# Interface mutations in a nanobody designed against mouse Fgd5

An arginine, flanked by a histidine and a glutamine on neighbouring helical turns, marks the site studied here on mouse FYVE, RhoGEF and PH domain-containing protein 5 (Fgd5). The binder is a nanobody (VHH). All structures and outcomes below come from structure prediction rather than measurement, and real binding may differ.

Target sequence: RALVIAQELLSSEKAYVQMLQHLSLDFHGAVLRALENVEQEGREPLAQEELRQGLRELPAICDLHQGILESLEQRLGDCGEGQPQVADIFLAREQEFEHHAAHILQFDRYLGLLAESCLLSPRLATTVREFEQSSQGGGQSMKHRMLRVVQRLFQYQVLLTDYLNNLCPDSAEYDNTQSALTLISKVTDRANES

Starting nanobody sequence: QLQLVETGGGLVKPGGSLRLSCVVSGFTFSRYWMAWVRQAPGKELEWVSSISPGGSHTYYEDSVKGRFTISTDNAKNTLYLQMSSLKPEDTAVYYCARQSVWMRTMYEMFDHWGQGTQVTVSS

The predicted pose of the binder on its target:
Amino acid sequence: RALVIAQELLSSEKAYVQMLQHLSLDFHGAVLRALENVEQEGREPLAQEELRQGLRELPAICDLHQGILESLEQRLGDCGEGQPQVADIFLAREQEFEHHAAHILQFDRYLGLLAESCLLSPRLATTVREFEQSSQGGGQSMKHRMLRVVQRLFQYQVLLTDYLNNLCPDSAEYDNTQSALTLISKVTDRANES
Amino acid sequence: QLQLVETGGGLVKPGGSLRLSCVVSGFTFSRYWMAWVRQAPGKELEWVSSISPGGSHTYYEDSVKGRFTISTDNAKNTLYLQMSSLKPEDTAVYYCARQSVWMRTMYEMFDHWGQGTQVTVSS
């Protein structure tokens, strides 16, 4: 039962990382092309350096989850009939999770800045709109897609809670899973600070 | 049976206010992400706002932020959208929707929908 939940964590992480990788590559390319076009037309917009800096936030978010996926694949791909051990994968990344909340908040701020810049530059607005409309799923906004990052943190709590409930209370994995839940809950709260 | 029933739409002048309600039955309302989604005539569906399970966190599309407020009354299994400073571009059918529980399937954002309620903002 705990192994089944650990495998659900793995399979859902794989799907999530695939979504993030697609988003990160396509968004990064679209914004860079849009910024190059604005540069060729004259003075750079006031916020252009901040927009370039915001391009780093989404890859940073993706890198955390790629690392988690790789560790889950290794741990569960090589796990025979033994007890699963996955909580330390999250605990080993405590500092990365602290930065993760900041990356989410900074990226949300940069999406607001991008929206303001689009009001001042019709060419930038067209490029961003074309990116948003080119995705499968019928034109979902970048802000709506980024809500999935926050929702994943809540889903980790659901999955790890279910996992915990299927572990022996005397086990080290039980204690580690409680600690991972505390970490994820703290990060989730920080990612939602306004 | 799962049901989401929207009410509260109508005709309003620019700058006016409306409160939409969505009464939910057939599932434990407070355990799901809930959302408002709208469709203007001839346009694609547009996400408007979402609220976390239990109601602690709210999220808004930039075009409605500061004007719209999503909230819940868990005792009545009711989702609300308070709309103020309404503009003609807010004219749409507004749907109450339940967001998918599992992130593994990234293709479907919402698994259950209401019938929608018409909001028309016009002089």

Residues are numbered sequentially along each chain, not by an antibody scheme. At the start, binder Trp33 in CDR1 rests against target Leu147, Gln151 and Phe154, while CDR2 reaches target Asn192. CDR3 covers target Met19, His144, Arg148, Gln151 and Leu159, and framework Asp62 forms a salt bridge with target Lys143.

Every mutation is in the nanobody. Each mutant is built on and compared with the template, meaning the best design up to that point.

## 1. Met103Asp

Met103 in CDR3, which lies against target Arg148 and Gln151, is replaced by aspartate. Predicted binding is essentially unchanged, and the starting design remains the template. The nanobody shifts on the target, and Asp103 only grazes target Ala15, making no salt bridge with the arginine. New framework contacts, including a backbone hydrogen bond between binder Leu45 and target Gly139, may offset the lost packing.

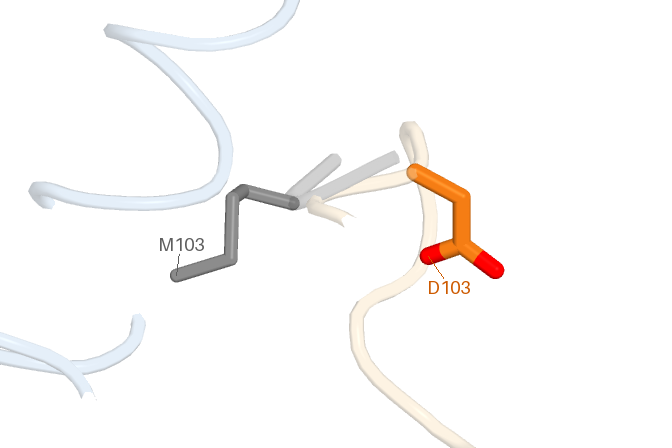
Met103Asp, with the old binder laid onto the new pose, the old side chain gray and the new one orange; target residues, blue in close-ups, are too distant to be drawn here. Each close-up shows one of several predicted models, with close polar atoms joined by dashes; a bond that most other predictions lack is treated as absent in the text.

## 2. Trp102Phe

Trp102 in CDR3 contacts target Leu159 and is changed to the smaller phenylalanine. The mutant ranks lower and is set aside. In a shifted pose, Phe102 makes a backbone hydrogen bond to target Gln155 but loses the leucine contact. Binder Met103 and Met106 also come away from target Arg148 and Met19, respectively. A plain phenyl ring may lack the reach or polar group needed to hold this part of the loop in place.

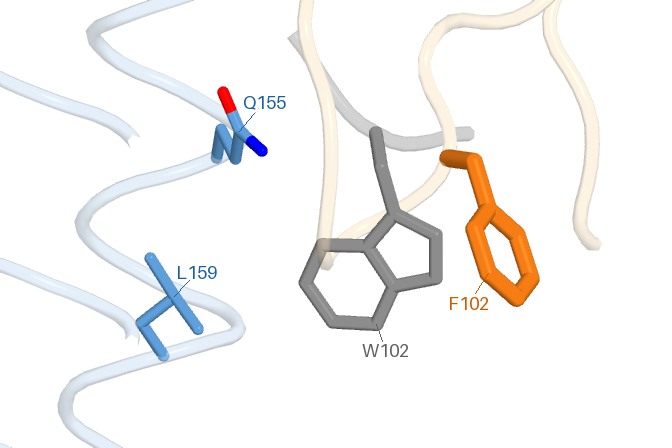
Trp102Phe with target Gln155 and Leu159.

## 3. Met103His

Histidine takes the place of Met103, the CDR3 residue touching target Arg148 and Gln151. Predicted binding is greatly reduced, so the template keeps methionine. The mutant cannot be placed reliably on the target, which leaves no dependable contacts to explain the loss.

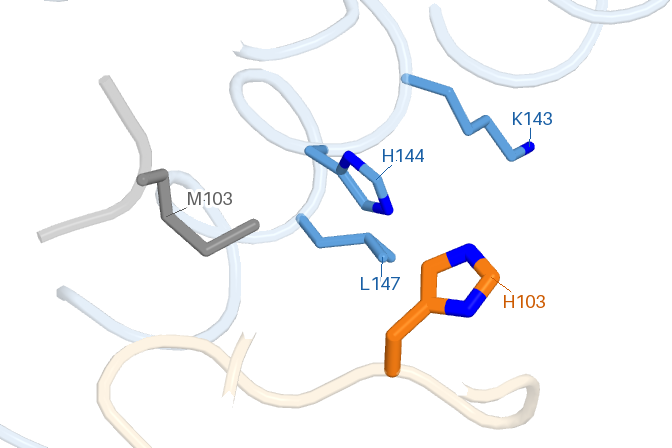
Met103His, with the old binder laid onto the new pose and target Lys143, His144 and Leu147 drawn.

## 4. Trp102Tyr

Trp102, the CDR3 partner of target Leu159, becomes tyrosine. This mutant ranks higher and becomes the template. Tyr102 retains the leucine contact, adds packing against target Glu8 and hydrogen-bonds to target Asp162. Elsewhere, binder Tyr32 meets target Val158, and binder Ser56 replaces Tyr59 as a hydrogen-bond partner of target Asn192. Because phenylalanine at this position ranks lower, the hydroxyl is the likely source of the gain: it can engage the carboxylate while the ring covers the leucine.

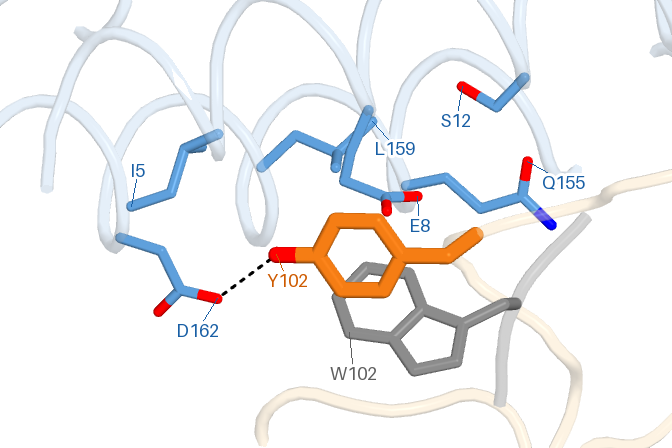
Trp102Tyr among target residues including Glu8, Gln155, Leu159 and Asp162.

## 5. Tyr59Val and Met106Tyr

Tyr59 in CDR2 becomes valine, and Met106 in CDR3 becomes tyrosine. In the template, Tyr59 touches target Phe107 and Leu147, while Met106 lies against target Gln18 and Met19 and bonds through its backbone to target Arg148. Predicted binding is reduced, and neither mutation is kept.

Val59 contacts target Leu111 and Leu147 but no longer Phe107. Tyr106 leaves the methionine's partners and hydrogen-bonds to the backbone of target Gln136. Lost packing at either position could be responsible, and this mutant cannot separate the two.

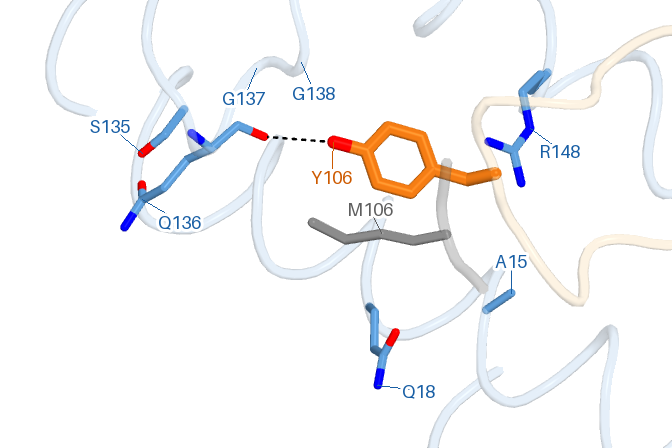
Met106Tyr with target Ala15, Gln18, Arg148 and the loop from Ser135 to Gly138.

## 6. Met106Phe

Met106 alone, with its contacts to target Gln18, Met19 and Arg148, is exchanged for phenylalanine. The result ranks far lower, and the template stands. Phe106 settles against target Gly138, Gln140 and His144 as the nanobody shifts, and CDR1 loses contacts with target Leu147, Val150 and Val158. Both aromatic replacements leave the methionine's site, suggesting that a rigid ring fits poorly where a flexible chain lies comfortably.

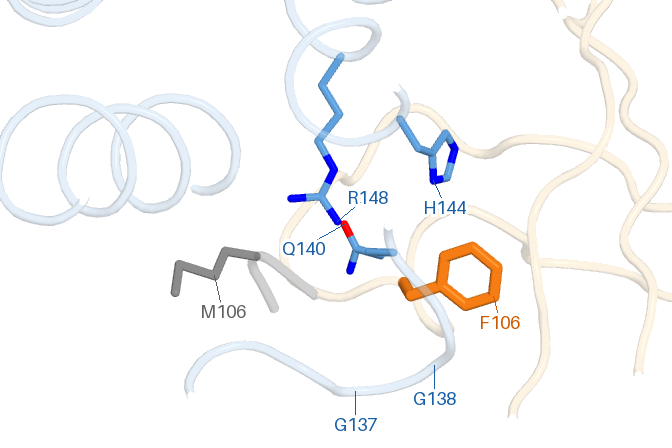
Met106Phe, with the old binder laid onto the new pose, near target Gly137, Gly138, Gln140, His144 and Arg148.

## 7. Met106Glu and Met109Tyr

Two CDR3 methionines change together. Met106, whose side chain touches target Gln18 and Met19, becomes glutamate, and Met109, which touches target Gln140, His144 and Arg148, becomes tyrosine. Predicted binding is improved, and both mutations join Tyr102 in the template.

Glu106 preserves the methionine's packing and adds a hydrogen bond to target His22. Tyr109 likewise keeps the earlier partners and extends to target Arg145. Each appears to add an interaction while still filling its site, although the gain cannot be assigned to either alone.

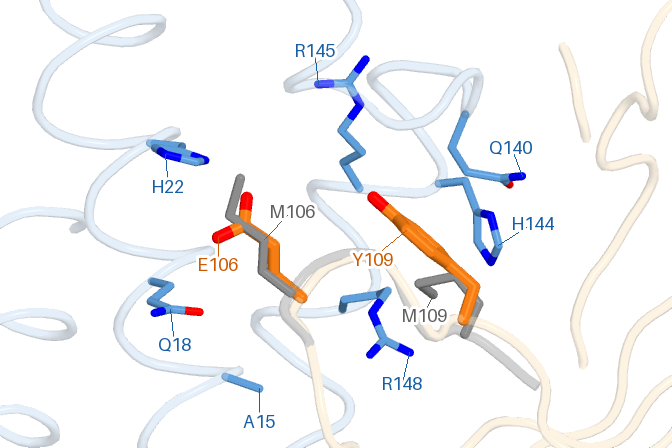
Met106Glu and Met109Tyr with target residues including Gln18, His22, His144, Arg145 and Arg148.

## 8. Glu106Ser

Glu106, which lies along target Gln18 and Met19 and hydrogen-bonds to His22, is shortened to serine. The mutant ranks lower, so glutamate stays. Ser106 still touches target Gln18 and Met19, but the histidine bond is gone. Glutamate's reach, and perhaps its charge, therefore seems to matter, although contacts also rearrange elsewhere.

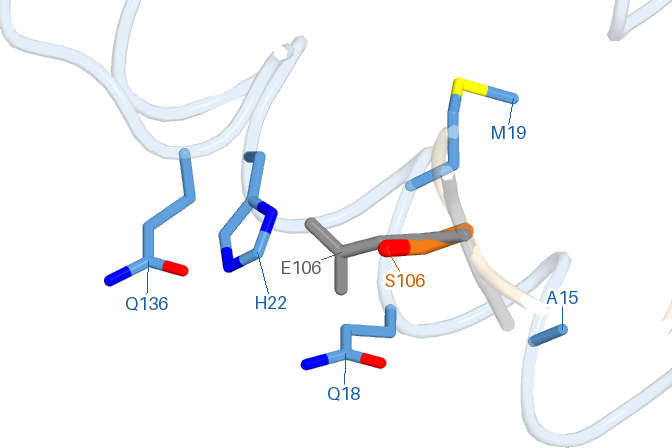
Glu106Ser with target Ala15, Gln18, Met19, His22 and Gln136.

## 9. Gln99Leu

Leucine replaces Gln99, a CDR3 residue that hydrogen-bonds to target Gln151. Predicted binding is probably reduced, and the mutation is not carried forward. Leu99 fits against target Arg148, Gln151 and Gln155, but its side chain cannot hydrogen-bond. Nonpolar contact may be a poor substitute among such polar neighbours.

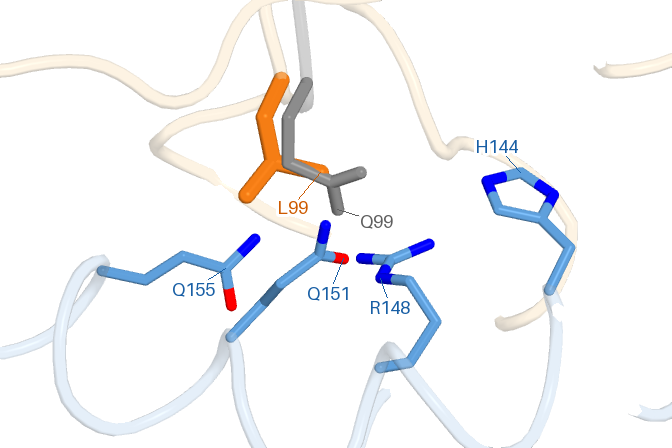
Gln99Leu with target His144, Arg148, Gln151 and Gln155.

## 10. Ser56Gln

Ser56 in CDR2, which touches and hydrogen-bonds to target Asn192, is lengthened to glutamine. The two designs rank about equally, and the template keeps serine. Gln56 stays against the asparagine without the hydrogen bond. That bond may contribute little, or the accompanying changes elsewhere may balance its loss.

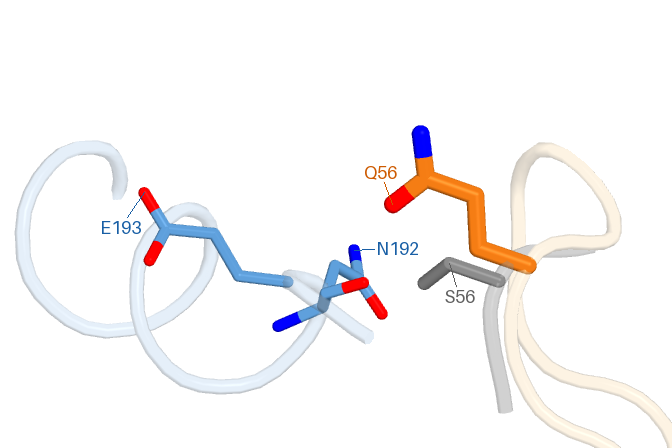
Ser56Gln beside target Asn192 and Glu193.

## 11. Gln99Glu

Gln99, the hydrogen-bond partner of target Gln151, is changed to the similarly shaped glutamate. Predicted binding is improved, and this mutant is the new template. Glu99 keeps the original bond, touches and hydrogen-bonds to target His144, and forms a salt bridge with target Arg148. The backbones of binder Ser100 and Val101 also gain hydrogen bonds to target Arg148 and Ser12, respectively. With side-chain size almost constant, a negative charge beside the arginine is the likeliest explanation.

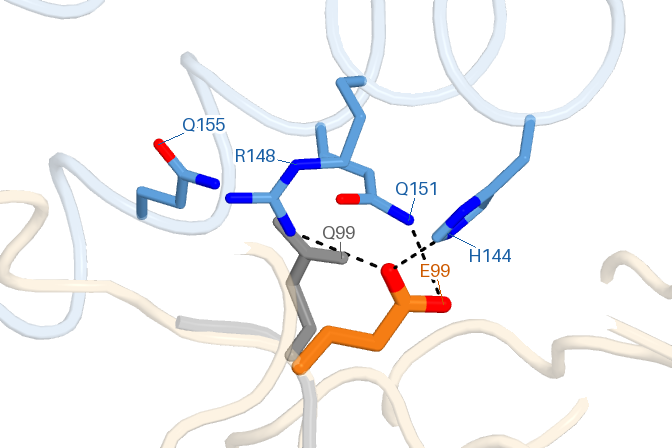
Gln99Glu with target His144, Arg148, Gln151 and Gln155.

## 12. Trp33Gln

Trp33 in CDR1 spans target Leu147, Gln151 and Phe154 and is replaced by glutamine. The mutant ranks far lower, and tryptophan is retained. Gln33 reaches only target Gln151, and CDR2 loses contacts with target Phe107 and Asn192. The broad indole probably covers the hydrophobic part of this helix and supports the neighbouring binder loop in a way that a narrow polar chain cannot.

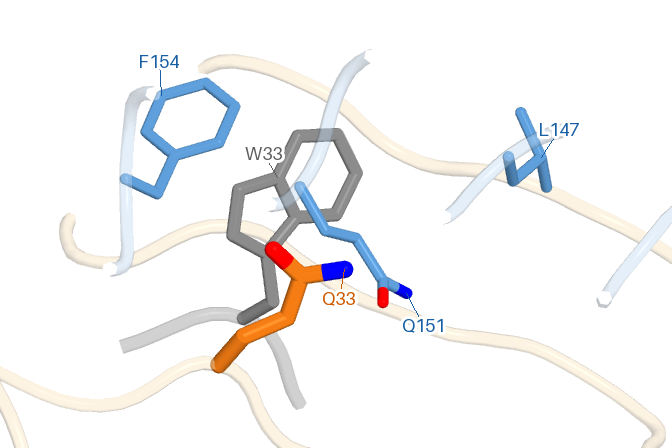
Trp33Gln with target Leu147, Gln151 and Phe154.

## 13. Ser56Asn

Asparagine is substituted for Ser56, which hydrogen-bonds to target Asn192. Predicted binding is about the same, leaving the template as it is. Asn56 bonds to the backbone of target Asn192 and to target Glu193, and binder Ser52 and Pro53 also gain bonds to target Asn192. These additions bring no clear benefit, possibly because water competes for polar groups near the end of the target chain.

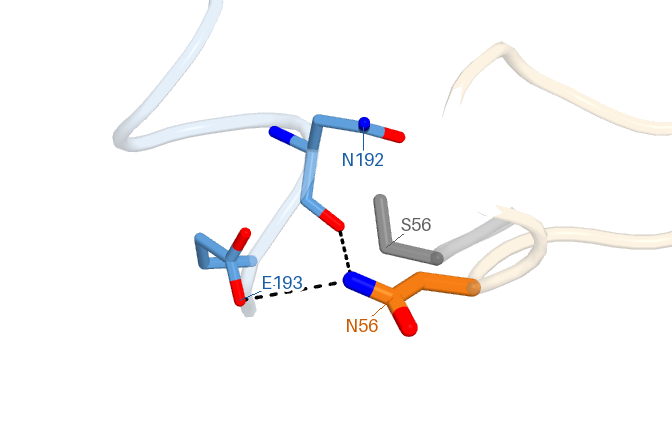
Ser56Asn beside target Asn192 and Glu193.

## 14. Glu99His

Glu99, which hydrogen-bonds to target His144 and Gln151 and pairs with Arg148, becomes histidine. The mutant ranks slightly lower and is not kept. His99 touches and hydrogen-bonds to target Gln151 but loses the other two partners, and binder Ser100 loses its backbone bond to target Arg148. The decline is consistent with a useful salt bridge, while the surviving hydrogen bond may limit the cost.

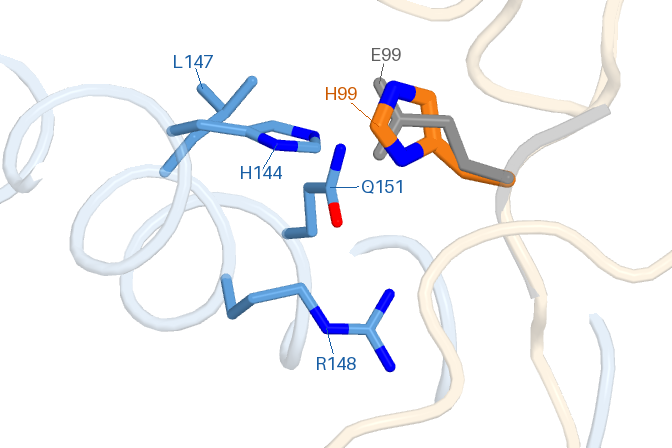
Glu99His with target His144, Leu147, Arg148 and Gln151.

## The final design and the target's preferences

The best design overall is mutant 11, which carries Gln99Glu, Trp102Tyr, Met106Glu and Met109Tyr, all in CDR3. It ranks far higher than the starting design, and its interface is predicted with confidence.

Final nanobody sequence: QLQLVETGGGLVKPGGSLRLSCVVSGFTFSRYWMAWVRQAPGKELEWVSSISPGGSHTYYEDSVKGRFTISTDNAKNTLYLQMSSLKPEDTAVYYCARESVYMRTEYEYFDHWGQGTQVTVSS

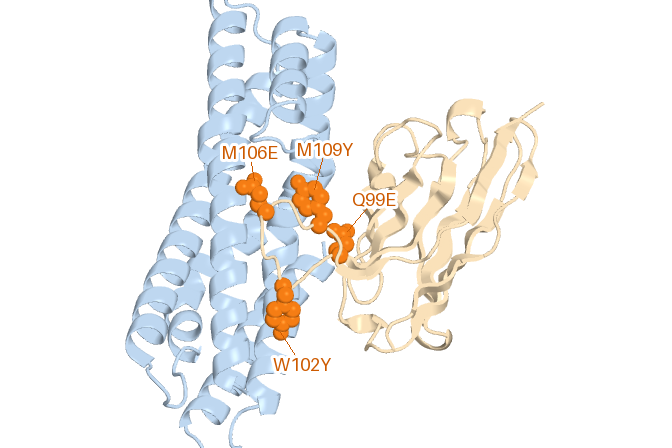
The final complex, with the target pale blue, the binder pale orange and the side chains that differ from the start shown as orange spheres.

The predictions favor a broad aromatic side chain at binder position 33, where tryptophan covers target Leu147, Gln151 and Phe154. At binder position 102 they favor tyrosine, which combines packing on target Leu159 with a hydrogen bond to Asp162.

Acidic side chains are preferred near the target's arginines and histidines. Binder Glu99 engages target His144, Arg148 and Gln151, while binder Glu106 reaches target His22 and, in the final model, forms a salt bridge with target Arg145. Binder Tyr109 lies over the same basic stretch of helix, although its separate contribution is untested. Binder position 56 is permissive, accepting serine, asparagine or glutamine about equally.

The predictions disfavor glutamine at binder position 33, phenylalanine at 102, histidine at 103, and serine or phenylalanine at 106. Tyrosine at 106 is also suspect, though tested only alongside Tyr59Val, and leucine at 99 is probably unfavorable. Overall, the favored binder keeps its aromatic cover of the hydrophobic patches and adds complementary polar groups without giving up existing packing.